# Mutating a nanobody against thioredoxin domain-containing protein 17

Our target is thioredoxin domain-containing protein 17 from Cicadellidae: MVVKHTVEGYEEYLKLLKELEEKKAKVYILFTGSLNNQGVSWCPDCVQAEPAIEEVVNKLPDTVVFVKVLVGNREFWKDKECPFRKDKKVHLSSLPTIVKWNNPERLEGNDFANKEIIEMAFEEDL

We start from this nanobody, numbered sequentially rather than by an antibody scheme: QVQLVESGGGVVQPGRSLRLSCAASGSISSIYIMGWYRQAPGKQRELVASIYVKGGDTNYADSVKGRFTISRDNSKNTMYLQMNSLKPEDTAVYYCYAFTAEEVSSWDTEFKDYWGQGTQVTVSS

In silico complex, binder last:
Amino acid sequence: MVVKHTVEGYEEYLKLLKELEEKKAKVYILFTGSLNNQGVSWCPDCVQAEPAIEEVVNKLPDTVVFVKVLVGNREFWKDKECPFRKDKKVHLSSLPTIVKWNNPERLEGNDFANKEIIEMAFEEDL
Amino acid sequence: QVQLVESGGGVVQPGRSLRLSCAASGSISSIYIMGWYRQAPGKQRELVASIYVKGGDTNYADSVKGRFTISRDNSKNTMYLQMNSLKPEDTAVYYCYAFTAEEVSSWDTEFKDYWGQGTQVTVSS
């Protein structure tokens, strides 16, 4: 069973990924909107993509670490100074985004409308 | 919690071989990665080799590729490092290491590091 973990915020994201990289873990990262006070994501595209993402993630082997990063609330994300947008490694422009850590491959935008494209991104681990 | 006990260190001449062992006990079902780190005097601890417990995939530092082999005996919960063609630069304290990933709930995993006490390897000409 895949190792699934959630962190929230840029600082916790940096701390976790530094640790996992030092250990040479195989890591995929989903960047998604944080939950509001009612436990619901403010990000409609993230909510729409979640069932297809979860289905594929649950097929991954336990040699993979899949990290869900809650980037913050809508105001934080929309700010042009958002650290996830300015980060030299991930340079996020939209949510949701899936990154294969230390690999140029990523899923964003319309990629999530097609389950086959999502599955192709994880093909080497399926 | 996990306990790690190393053995097999010693003093050898360059070109010779040593085999390190690390016995794991305790809550070993949550071990995700095992491996060996080393630390030479005045240097930072560095990864030597690691192995994914279930998949068996391995990773090696460039300086030891082709000379060192990591392996694991699941029946004994023991990890090994076969060190061939030893060089003076391999002189260090070698630490057995385990990284655990324990599911607490859906999407919540507790990651922990465990270290052995270390075993000295000295390669002298």
């Amino acid at each position: 069973m895949v190792v699934k973990h959630t962190v929230e915020g840029y600082e916790e994201y940096l701390k976790l990924l530094k640790e996992l990289e030092e250990k040479k873990a195989k890591v995929y990262i989903l960047f998604t909107g944080s939950l509001n006070n009612q436990g619901v994501s403010w990000c409609p595209d993230c909510v729409q993509a979640e069932p297809a993402i979860e289905e594929v993630v649950n097929k991954l082997p336990d040699t993979v670490v899949f990290v869900k990063v809650l980037v913050g609330n809508r105001e934080f994300w929309k700010d042009k100074e958002c650290p996830f947008r300015k980060d030299k490694k991930v340079h996020l422009s939209s949510l949701p985004t899936i990154v294969k850590w230390n690999n140029p491959e990523r899923l964003e935008g319309n990629d999530f409308a097609n389950k086959e494209i999502i599955e192709m991104a994880f093909e080497e681990d399926l | 919690q996990v306990q790690l006990v190393e053995s097999g260190g010693g003093v050898v001449q360059p070109g010779r071989s040593l085999r390190l062992s690390c016995a794991a006990s305790g809550s070993i079902s949550s071990i995700y990665i095992m491996g060996w780190y080393r630390q030479a005097p005045g240097k930072q601890r560095e990864l030597v080799a690691s192995i994914y417990v279930k998949g068996g995939d391995t990773n090696y530092a460039d300086s030891v590729k082709g000379r060192f082999t990591i392996s694991r005996d699941n029946s004994k919960n023991t990890m090994y490092l076969q060190m061939n063609s030893l060089k003076p630069e391999d002189t260090a304290v070698y630490y057995c290491y385990a990284f655990t990933a324990e599911e607490v709930s859906s999407w919540d995993t507790e990651f922990k590091d465990y270290w052995g006490q270390g075993t000295q390897v000295t390669v002298s000409s």

All structures and binding effects here are computed rather than measured, so they may be mistaken.

## Y32L

We evaluate Y32L, which is predicted to help binding. In CDR1, Tyr32 rests against the target's Val3, Thr63 and Val65 and hydrogen-bonds to the Thr63 backbone. Leucine keeps only the Thr63 packing, but its neighbour Ile33 now reaches target Ala25. Perhaps the smaller side chain lets the loop settle differently. This design becomes the current lead.

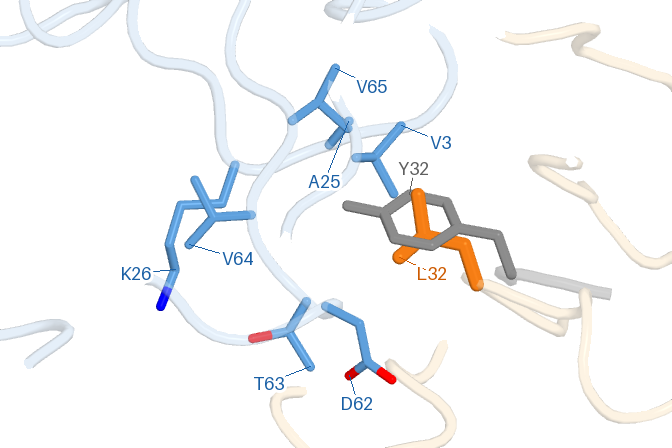
Y32L, with the old side chain gray, the new one orange and target residues, including Val3, Thr63 and Val65, blue. Each close-up shows one of several predicted models, with close polar atoms joined by dashes; the description keeps to bonds found in a majority of the models.

## D108V

The predicted effect of D108V, judged against the current lead, is a large reduction in binding. Asp108 in CDR3 only grazes the target's Lys4 and His5, yet with valine the nanobody cannot be placed reliably. Such faint contacts don't explain the loss. We keep aspartate.

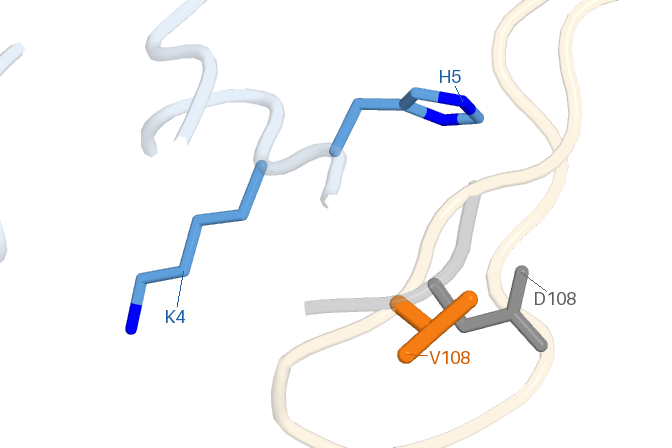
D108V beside target Lys4 and His5.

## D108F+F111Y

Engineered into the current lead, D108F+F111Y greatly loosens predicted binding. Both mutations lie in CDR3, where Phe111 nestles against the target's Val3, His5 and Leu16. No dependable pose emerges. A hydroxyl may suit that largely greasy patch poorly, but this design cannot separate that from losing Asp108.

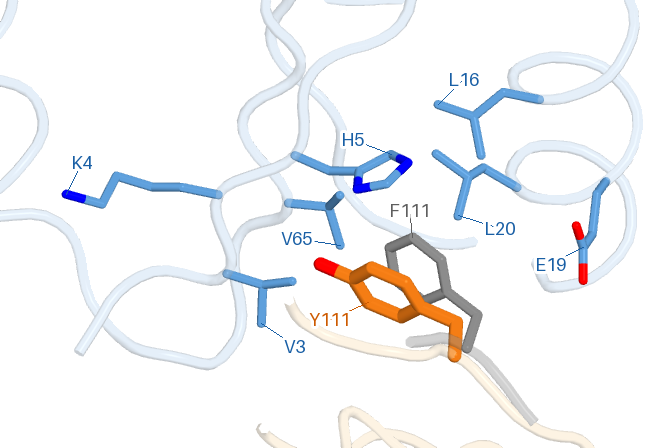
F111Y laid onto the earlier pose, near target Val3, His5 and Leu16.

## N59S+T109S

N59S+T109S seems to diminish predicted affinity sharply. In CDR2, Asn59 lies against target Lys24, which serine hardly reaches. In CDR3, Ser109 still hydrogen-bonds to the target strand but, lacking threonine's methyl, gives up packing against Val3 and His5. The binder's Trp107 also loses target His5 and Val57. New hydrogen bonds, including one from binder Asp108 to His5, apparently cannot replace that packing.

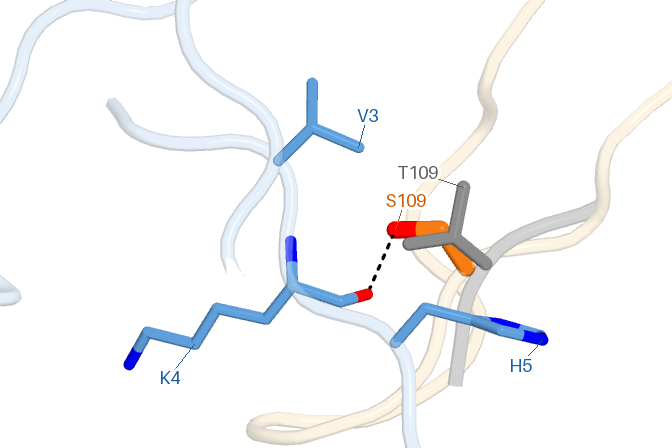
T109S alongside target Val3, Lys4 and His5.

## N59Y+S106D

Next we evaluate N59Y+S106D, which helps computed binding. Tyr59 keeps the contact with target Lys24, offering a broad ring to its long side chain. In CDR3, Ser106 only brushes target Lys4, whereas aspartate forms a salt bridge with it, despite the target's negative Glu54 nearby. The bridge is a plausible reason, though either mutation could be responsible. We carry both forward in the current lead.

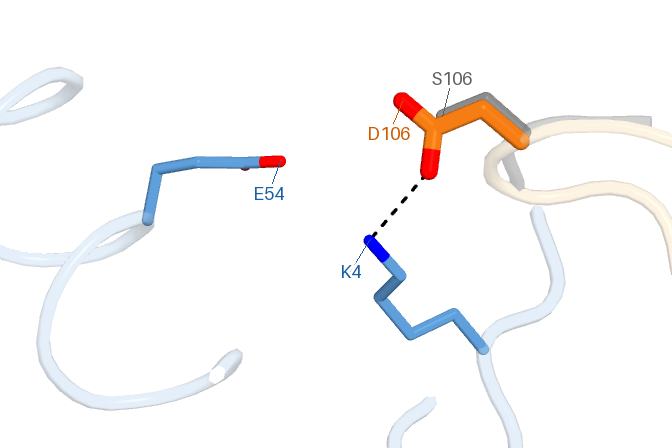
S106D with target Lys4 and Glu54.

## S50L

The expected effect of S50L is a reduction in binding. Ser50 in CDR2 skims the target's Lys23 and Lys24, and leucine packs against both. Elsewhere, binder Phe99 gains target Glu19, while binder Leu32 loses target Thr63. The added bulk may shift the fit unfavourably, so more local contact need not help. Serine stays.

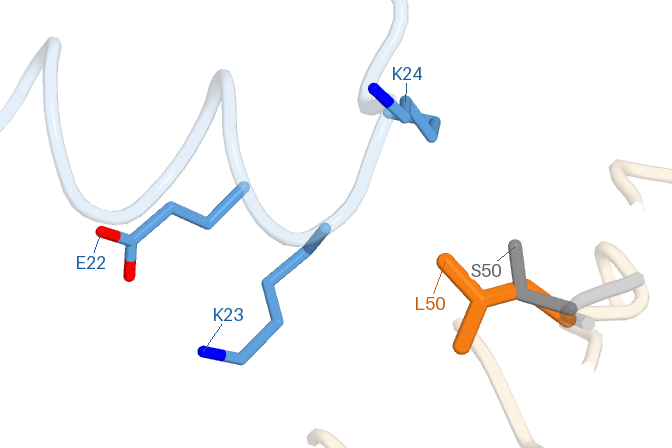
S50L near target Glu22, Lys23 and Lys24.

## W107Y

Built into the current lead, W107Y roughly preserves predicted binding. Trp107 in CDR3 touches the target's Lys4, His5, Glu54, Val57, Phe66 and Lys68, and hydrogen-bonds to Thr6 and Glu54. Tyrosine loses only Val57 and one of the bonds to Thr6, suggesting that another aromatic hydrogen-bond donor can do this job. With no clear gain, we keep tryptophan.

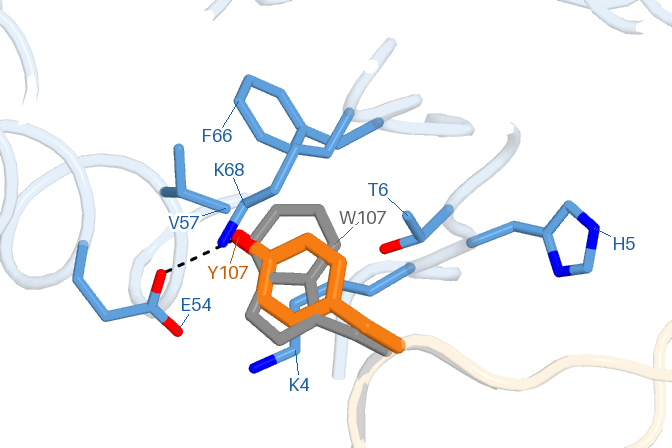
W107Y among target residues including Thr6, Glu54, Val57 and Phe66.

## W107F+D108G

W107F+D108G appears to diminish modelled affinity severely, leaving no trustworthy pose. Phenylalanine's ring cannot donate the hydrogen bond that Trp107 makes to target Glu54, and glycine may make CDR3 floppier. Since replacing binder Asp108 alone is already costly in the predictions, we cannot single out the ring.

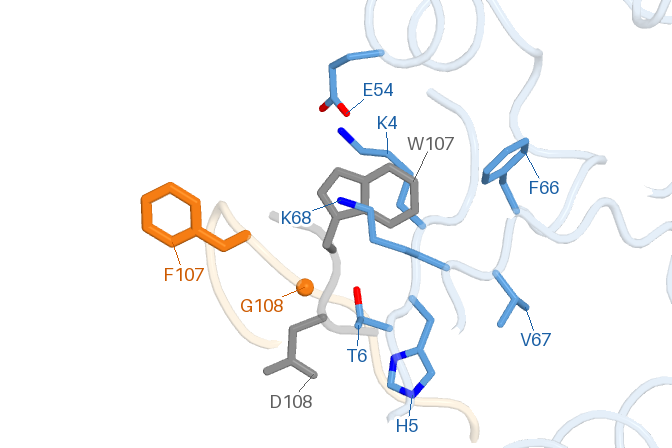
W107F+D108G laid onto the earlier pose, near target Lys4, His5, Glu54 and Phe66.

## Y97W+T109D

We evaluate Y97W+T109D, both in CDR3, and the pair badly hurts predicted binding. Trp97 still leans on target Lys23 but lacks tyrosine's hydrogen bond to it. Asp109 keeps its hydrogen bonds to the target strand while its packing moves from His5 to Lys4. Despite extra backbone bonds to Lys4, binder Trp107 loses His5 and binder Ile33 loses Lys23. As with the Ser109 design, lost packing may outweigh added bonds.

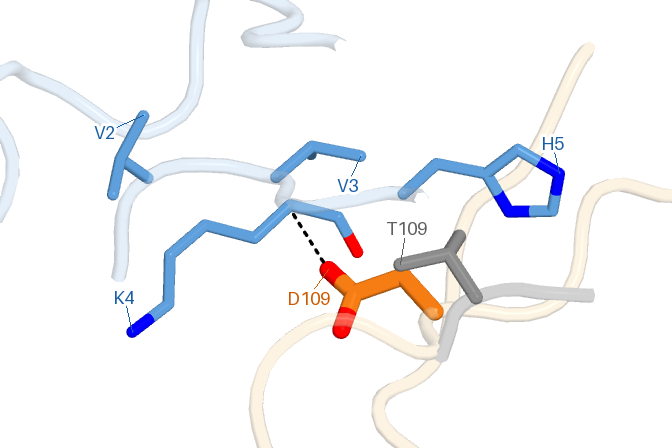
T109D alongside target Val3, Lys4 and His5.

## K54N+D113W

Judged against the current lead, the computed effect of K54N+D113W is a large drop in binding. Lys54 in CDR2 forms a salt bridge with target Asp62, and Asp113 in CDR3 forms another with target Lys23. The mutations remove both binder charges, which may be why no convincing pose remains.

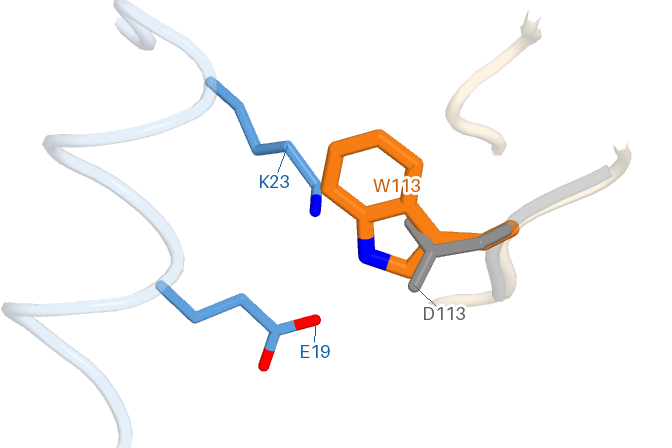
D113W laid onto the earlier pose, beside target Glu19 and Lys23.

## D113K

Introduced alone, D113K loosens predicted binding. Binder Asp113 sits near the target's negative Glu19, so a positive charge might look attractive, but the swap sacrifices the bridge to target Lys23. The nanobody adopts a different pose, with Lys113 pairing with target Glu11. The original bridge probably helps set the orientation.

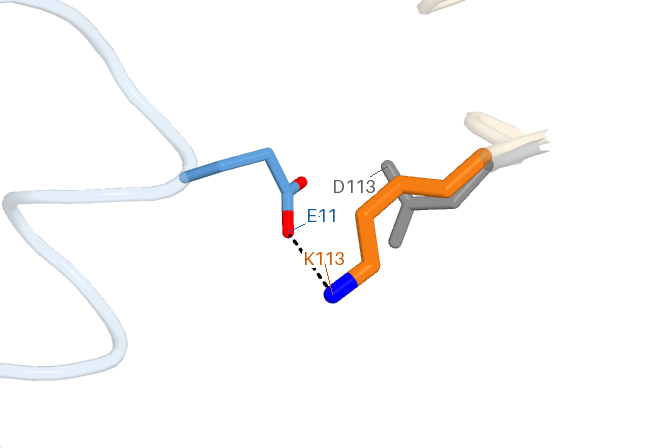
D113K near target Glu11, with the old binder laid onto the new pose.

## L32I+D113G

L32I+D113G seems to cut computed affinity steeply. Leu32 packs against target Thr63, whereas isoleucine, branching closer to the backbone, only grazes target Asp62 and Val65. Gly113 has no lasting contact to replace the salt bridge. Either loss could matter, and a new hydrogen bond from binder Tyr52 to the target's Lys24 backbone does not rescue the design.

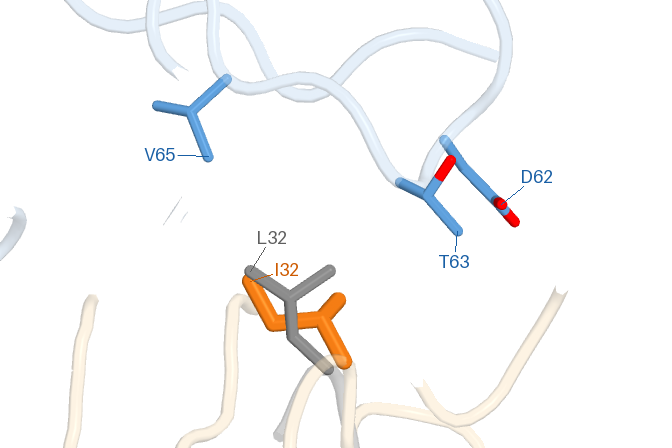
L32I near target Asp62, Thr63 and Val65.

## F111Y

Now we evaluate F111Y by itself, and it greatly hurts predicted binding. In the current lead, Phe111 sits among the target's Val3, His5, Leu16 and Val65. With one added hydroxyl, the nanobody has no reliable placement. The likely cost is crowding, or burying a polar group among mostly hydrophobic neighbours.

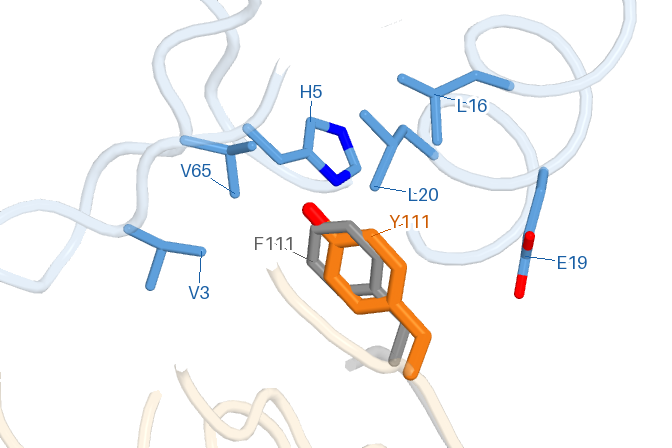
F111Y among target Val3, His5, Leu16 and Val65.

## D106W+D113R

The modelled effect of D106W+D113R is a large reduction in binding. These two binder aspartates pair with the target's Lys4 and Lys23, respectively. One becomes bulky and neutral, the other positive, and the pose becomes uncertain. That fits a preference for acidic partners at these lysines, though we cannot apportion the loss.

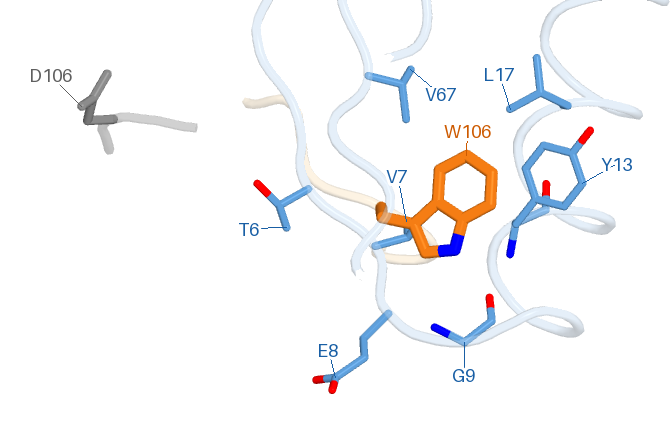
D106W laid onto the earlier pose, with target residues including Thr6, Glu8 and Tyr13.

## Y59H+F99I

Engineered into the current lead, Y59H+F99I is expected to loosen binding greatly. Tyr59 lies against target Lys24, and Phe99 in CDR3 covers Leu20 and Lys23 on the target's helix. Both replacements are smaller and may cover these surfaces poorly, but we have no dependable pose to check.

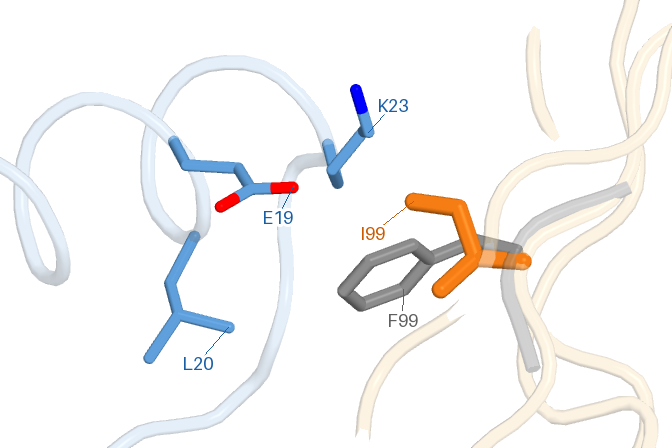
F99I laid onto the earlier pose, near target Glu19, Leu20 and Lys23.

## Y52H

Y52H seems to enhance predicted affinity. In CDR2, Tyr52 touches the target's Ala25 and Thr63 and hydrogen-bonds to the backbone at Lys26 and Thr63. Histidine keeps Ala25 and bonds to the target's Lys24 backbone instead. A compact polar ring may fit this loop more comfortably, although the contacts alone don't explain the gain. This becomes the current lead.

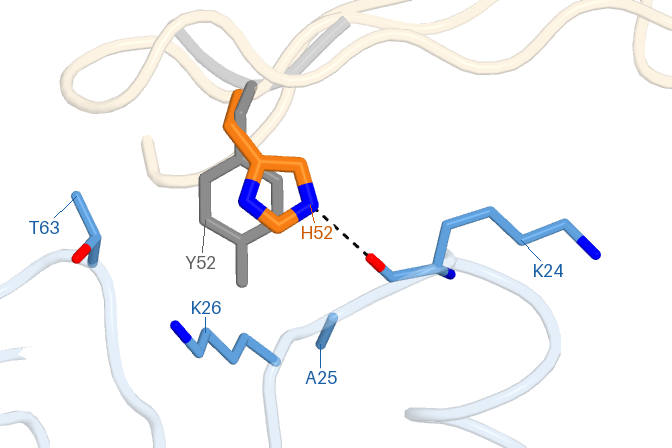
Y52H beside target Lys24, Ala25, Lys26 and Thr63.

## Y59F+F99L

We evaluate Y59F+F99L, which hurts computed binding. Phe59 still meets target Lys24, but Leu99 keeps only target Lys23 and loses Leu20. Binder Ile33 also loses Lys23, while binder Asp113 no longer sits close to target Glu19. Thinner packing on the helix is a plausible cause, though neither mutation is tested alone. We keep neither.

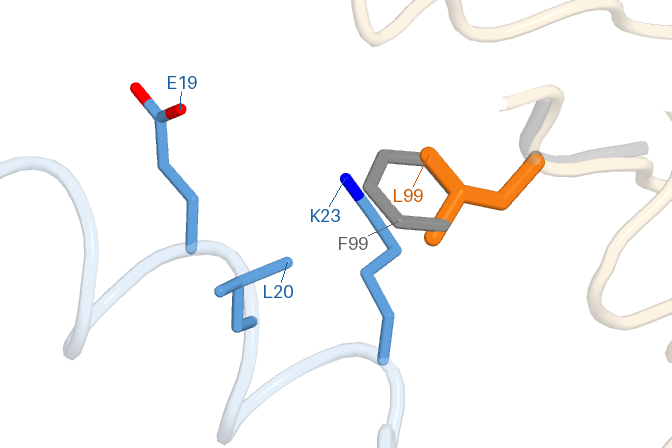
F99L near target Glu19, Leu20 and Lys23.

## Y32L+Y52H+N59Y+S106D

Our best design carries Y32L+Y52H+N59Y+S106D. It is predicted to bind far better than the starting nanobody, with a confidently modelled interface.

Here is its sequence: QVQLVESGGGVVQPGRSLRLSCAASGSISSILIMGWYRQAPGKQRELVASIHVKGGDTYYADSVKGRFTISRDNSKNTMYLQMNSLKPEDTAVYYCYAFTAEEVSDWDTEFKDYWGQGTQVTVSS

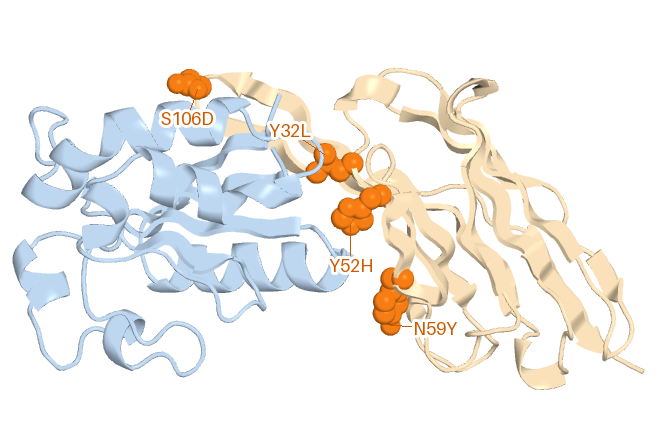
The whole final complex, with the target pale blue, the binder pale orange and side chains that differ from the start as orange spheres.

So what does this target want? Along its strand from Val3 to Thr6, the predictions favor a CDR3 that combines hydrogen bonds with close packing: tryptophan or tyrosine at 107, threonine at 109 and phenylalanine at 111. Against the target's helix and loop from Leu20 to Ala25, they favor the binder's aromatic Tyr59, Tyr97 and Phe99, though that evidence comes from paired mutations. At binder positions 32 and 52, leucine and histidine, respectively, fare better than tyrosine.

They also favor matched charges, with binder Asp106, Asp113 and Lys54 facing target Lys4, Lys23 and Asp62. On the binder, they argue against a hydroxyl on the ring at 111, leucine's bulk at 50, losing the acid at 113, and replacing Asp108, however little it seems to touch.